# Changes to an antibody Fv against a Bacillales tetratricopeptide repeat protein

Target, a tetratricopeptide repeat protein from Bacillales: MDLKEINQKIVTENLCYEDLITRADVYRERGDWNIARELLKDAIKSINALQELEKRKQLNVMPHYLKRIGVVAKVVKRFAN

Starting Fv, numbered sequentially along each chain: VH: EVQLVQSGPEVKKPGASIKVSCRASGYTFTNTLLTWVRQAPGQGLEWMGWIFAKYDADNSAQKFQGRVTMTTDTSTSTAYMEVRSLRSDDTAVYYCARFGSISRSGKNSDYWGQGTLVTVSS VL: DIVMTQSPLSLPVTLGQPASISCRSSRGLFDKYDFPSENWFQQRPGQSPRRLIHNFLIRVSGVPDRFSGSGSRTDFTLKISRVEAEDVGVYYCMQDDGGIYTFGQGTKVEIK

All structures and binding outcomes were computed rather than measured.

## VL Y33D

VL Y33D gave a much worse predicted binder. The CDR-L1 tyrosine had packed against target L39, whereas the aspartate variant could not be placed reliably on the target. Losing the ring and adding negative charge near target D42 may both have hurt. The starting Fv remained the working design.

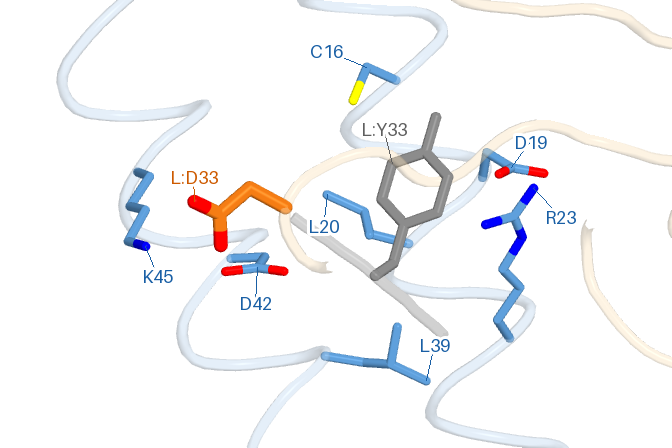
VL Y33D laid onto the starting pose near target L39, D42 and K45, with the old side chain gray, the new one orange and target residues blue. These views use one predicted model apiece and draw its polar contacts as dashes; the description keeps to bonds found in a majority of the models.

## VH Y55L

Modelled against the target, VH Y55L showed a loss in affinity. In CDR-H2, leucine kept the backbone hydrogen bond to target N7 and the packing on I10, but lay against N7 instead of V11. VH D56 also lost its backbone bond to target N7. Poorer coverage of the hydrophobic valine was a plausible cause, and the change was dropped.

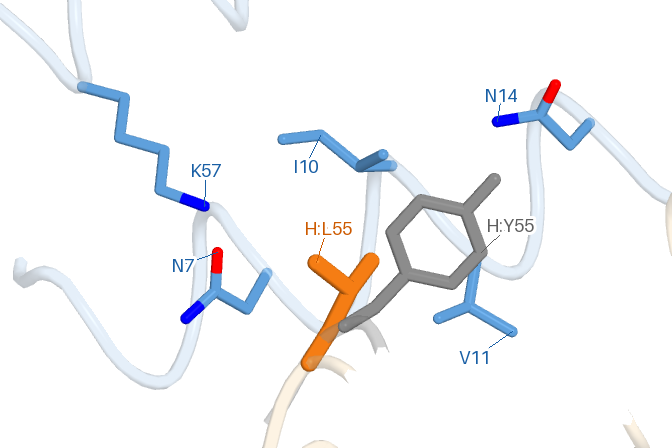
VH Y55L beside target N7, I10 and V11.

## VH D56N

Incorporating VH D56N did not appreciably alter predicted affinity. This CDR-H2 position kept its backbone hydrogen bond to target N7, suggesting that its charge mattered little. VH Y55 lost its own bond to that residue, while VL I58 gained packing on target T22. The change was not kept.

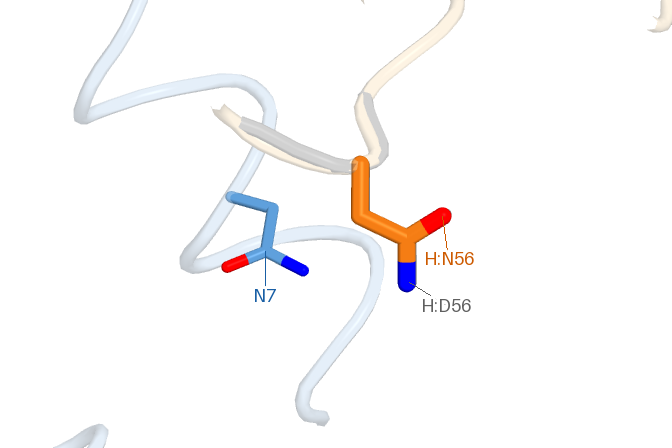
VH D56N beside target N7.

## VH Y55V and VL S37Y

VH Y55V with VL S37Y rendered the Fv far less potent in predicted binding. Valine retained contact with target N7 but reached neither I10 nor V11. In CDR-L1, tyrosine hydrogen-bonded to target D19 and R23, which serine had only grazed. The pose shifted, and VH D56 lost its bond to target N7. Either lost hydrophobic packing or the added bulk could have been responsible, and both changes were discarded.

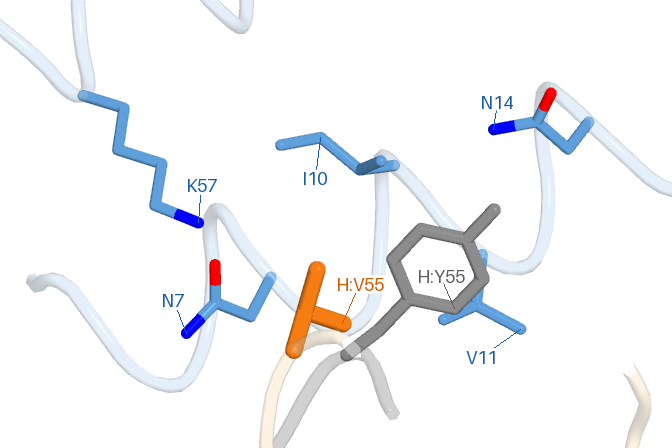
VH Y55V beside target N7, I10 and V11.

## VH A57L and VL G99L

For VH A57L with VL G99L, predicted binding was much lower. The CDR-H2 alanine had rested against target N7, and the CDR-L3 glycine had brushed T12. With two leucines, no dependable pose emerged, perhaps because one or both sites lacked room. Neither change was retained.

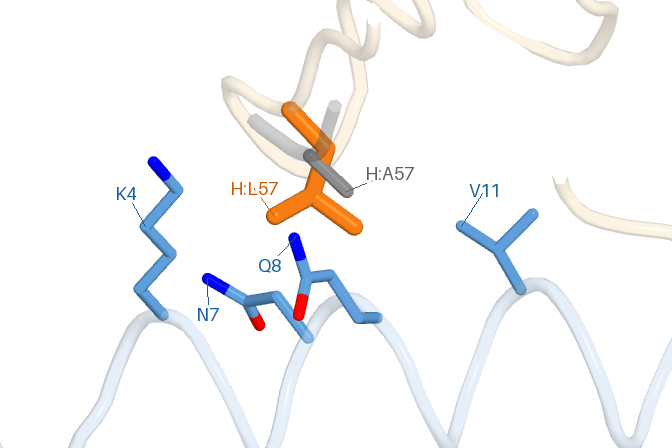
VH A57L near target K4, N7, Q8 and V11.

## VL K32N

When the Fv took on VL K32N, the result was an improvement in predicted binding. The CDR-L1 lysine had formed a salt bridge with target E13 and packed on D42, while asparagine made no persistent contact. VH I102 gained packing on target N14, but the contacts did not readily explain the improvement. This variant became the working design.

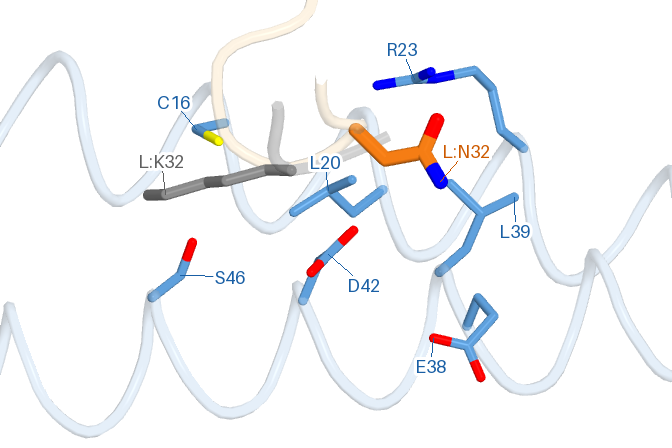
VL K32N near target L39, D42 and S46.

## VL N55R and VL I58N

VL N55R with VL I58N made a worse predicted binder. In CDR-L2, VL N55 had hydrogen-bonded to both target D19 and R23, as an amide can both donate and accept. Arginine formed a salt bridge with the aspartate but brought positive charge close to R23. Asparagine at VL 58 gave up the isoleucine's packing on target T22 and V26, and the pose moved. Either change could have caused the decline, and the pair was dropped.

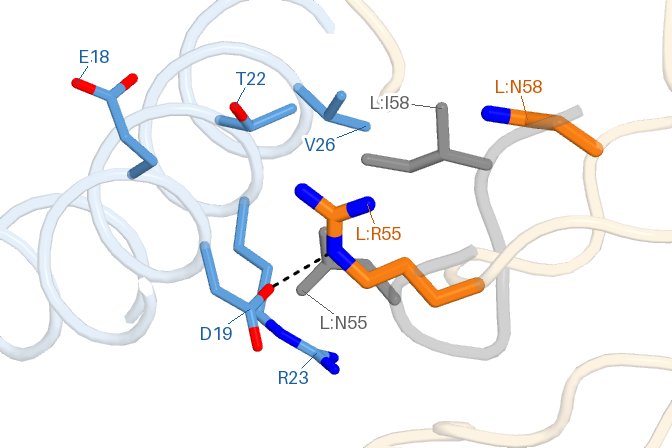
VL N55R and VL I58N near target D19, T22, R23 and V26.

## VL L57I

Variant VL L57I showed a computed loss in affinity. Both side chains packed on target V26 from CDR-L2, and packing on target L15 and L20 was gained elsewhere. The contacts left the loss unexplained, although isoleucine's earlier branching might have suited the loop less well. Leucine was retained.

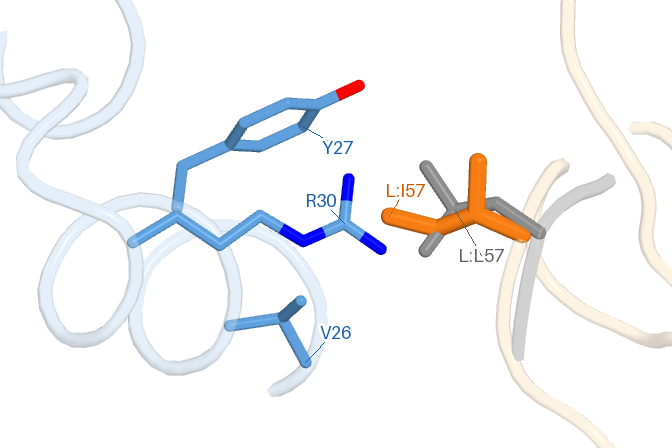
VL L57I near target V26, Y27 and R30.

## VL L29R and VL Y33R

Incorporating VL L29R and VL Y33R boosted predicted affinity. Neither CDR-L1 position had a steady target contact in the working design, and VL R29 still had none. VL R33, however, formed a salt bridge with target E13, packed on D42 and K45, and hydrogen-bonded to S46. VL D34 gained backbone bonds to target R23 and D42, and VH D58 a salt bridge with target K4.

A long, positive side chain plausibly suited the two nearby acids, consistent with the poor result for VL Y33D, but neither arginine was tested alone. Both joined VL K32N in the working design.

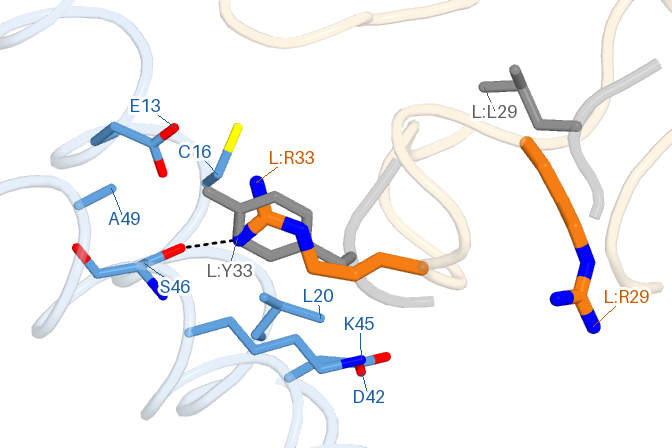
VL Y33R and VL L29R, shown with target E13, D42, K45 and S46.

## VH W50I

VH W50I rendered the Fv much less potent in modelled binding. The tryptophan had packed on target V11 from CDR-H2, and with isoleucine the Fv found no reliable placement. The broad indole ring may have covered the valine or supported the loop in a way the smaller side chain could not. Tryptophan was kept.

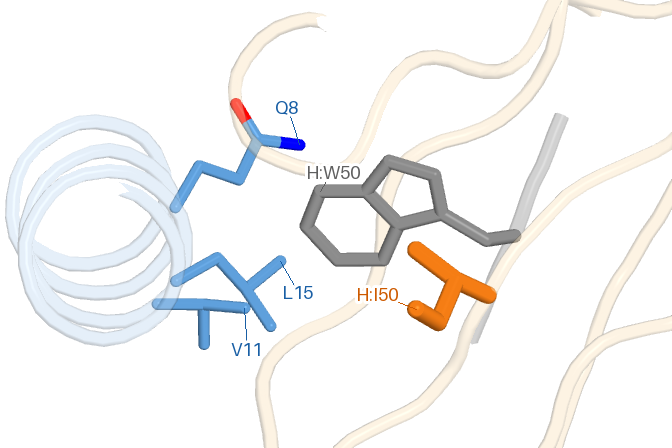
VH W50I near target Q8, V11 and L15.

## VH Y55Q and VH G106L

For VH Y55Q with VH G106L, predicted binding was about steady. Glutamine lost the packing on target I10 but kept V11 and the backbone bond to N7. VH 106, in CDR-H3, made no lasting contact as either residue. Unlike leucine and valine at VH 55, glutamine still reached target V11, suggesting that this contact mattered more than the ring itself, though the second change prevented a clean comparison. Neither was adopted.

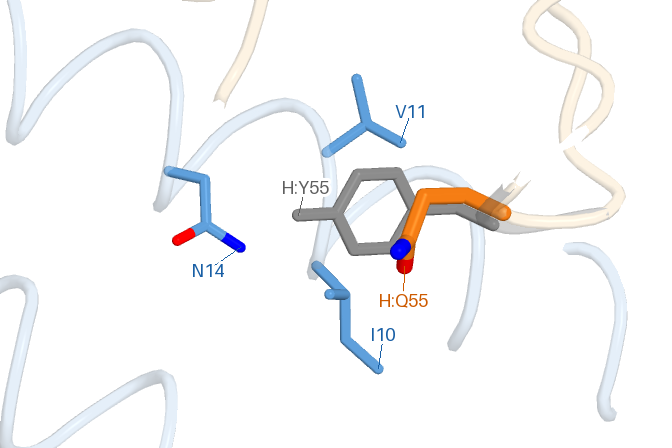
VH Y55Q beside target I10, V11 and N14.

## VL F35P

Introducing VL F35P resulted in essentially no change in predicted binding. The CDR-L1 phenylalanine had packed on target C16, whereas proline only skimmed R23. The aromatic contact therefore appeared dispensable, but the working design stayed as it was.

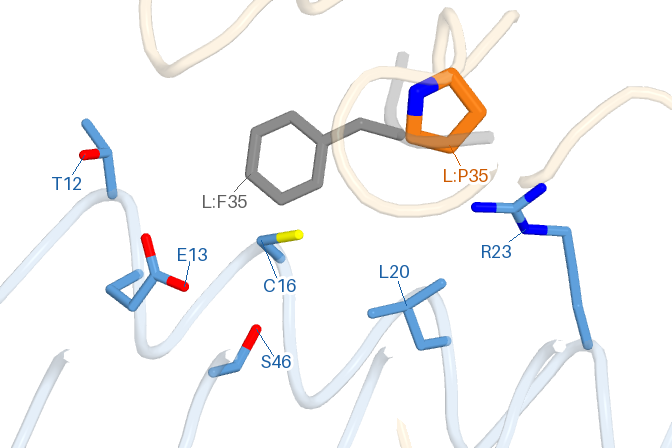
VL F35P near target C16, L20 and R23.

## VH D58Y

VH D58Y produced a worse predicted binder. In CDR-H2, tyrosine replaced the salt bridge to target K4 with a hydrogen bond and packing, and kept the backbone bond to Q8. Elsewhere, VL D34 lost its backbone bond to target D42. The lost charge or the bulky ring could have been at fault, and the change was discarded.

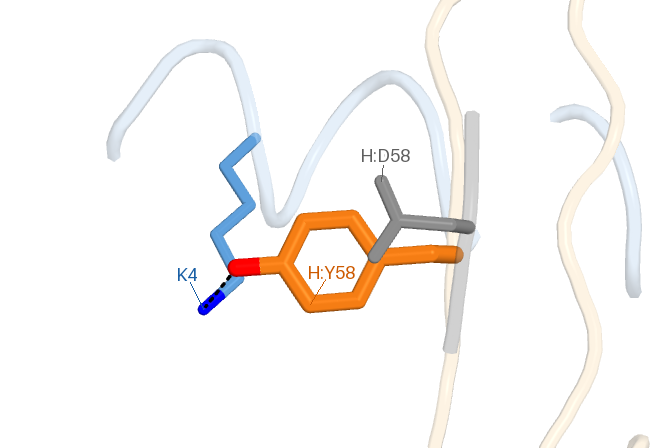
VH D58Y beside target K4.

## VH D58Q and VH N59Y

Modelled together, VH D58Q and VH N59Y showed no clear change in affinity. Glutamine lost the salt bridge to target K4 but preserved the backbone bond to Q8, on which the adjacent tyrosine packed as asparagine had. Unless VH N59Y compensated, the salt bridge was not essential, making bulk the likelier problem in VH D58Y. The pair was not carried forward.

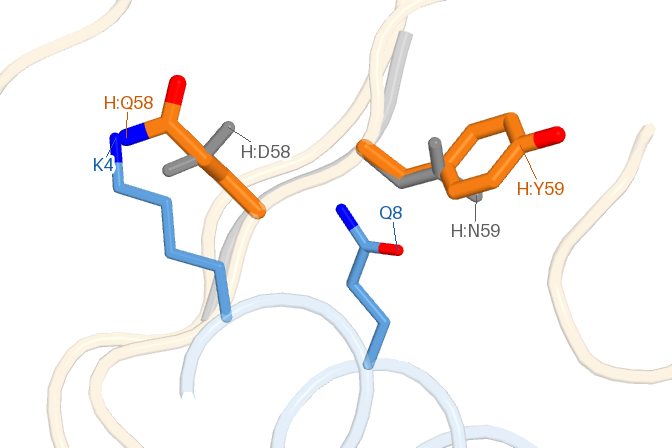
VH D58Q and VH N59Y beside target K4 and Q8.

## VH I102Y and VL F56D

Incorporating VH I102Y and VL F56D left predicted affinity about the same. VH 102, in CDR-H3, touched the target only lightly as either residue. The CDR-L2 aspartate kept the packing on target R23 and added a salt bridge to it and a hydrogen bond to Y27. These gains may have been offset in CDR-L1, which lost packing on target C16 and K45 and a backbone bond to R23. Neither change was kept.

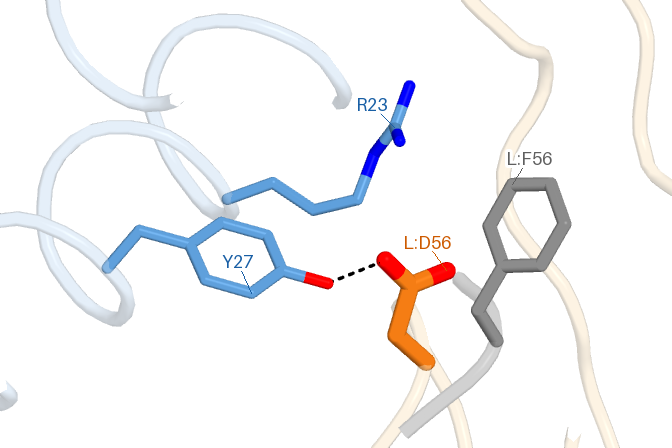
VL F56D beside target R23 and Y27.

## Overall result and target preferences

The best design carried VL L29R, K32N and Y33R. It was predicted to bind far better than the starting Fv, with moderate confidence in the modelled interface.

Final sequence: VH: EVQLVQSGPEVKKPGASIKVSCRASGYTFTNTLLTWVRQAPGQGLEWMGWIFAKYDADNSAQKFQGRVTMTTDTSTSTAYMEVRSLRSDDTAVYYCARFGSISRSGKNSDYWGQGTLVTVSS VL: DIVMTQSPLSLPVTLGQPASISCRSSRGRFDNRDFPSENWFQQRPGQSPRRLIHNFLIRVSGVPDRFSGSGSRTDFTLKISRVEAEDVGVYYCMQDDGGIYTFGQGTKVEIK

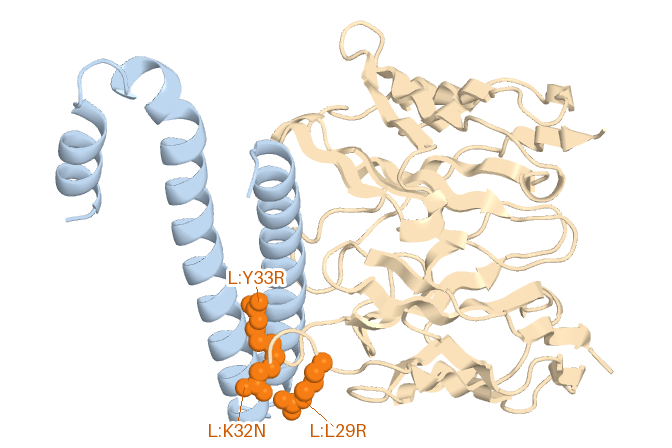
The final complex, with the target pale blue, the Fv pale orange and side chains differing from the start as orange spheres.

The predictions favored hydrophobic coverage of target V11 by VH W50, F52 and Y55, particularly tryptophan at VH 50 and a side chain at VH 55 able to reach the valine. Backbone hydrogen bonds from VH 55, 56 and 58 held target N7 and Q8, with little apparent need for charge at the latter two positions.

In VL, the predictions favored arginine at 33 facing target E13 and D42, in a design that also had arginine at 29, and asparagine over lysine at 32. They also supported keeping asparagine at VL 55 against target D19 and R23, leucine at VL 57, and isoleucine at VL 58 against target T22 and V26, although VL 55 and 58 were only changed together.

They disfavored aspartate at VL 33, isoleucine at VH 50 or VL 57, leucine at VH 55 and tyrosine at VH 58. Added bulk at VH 57, VL 37 and VL 99 was also suspect, on evidence from paired changes alone.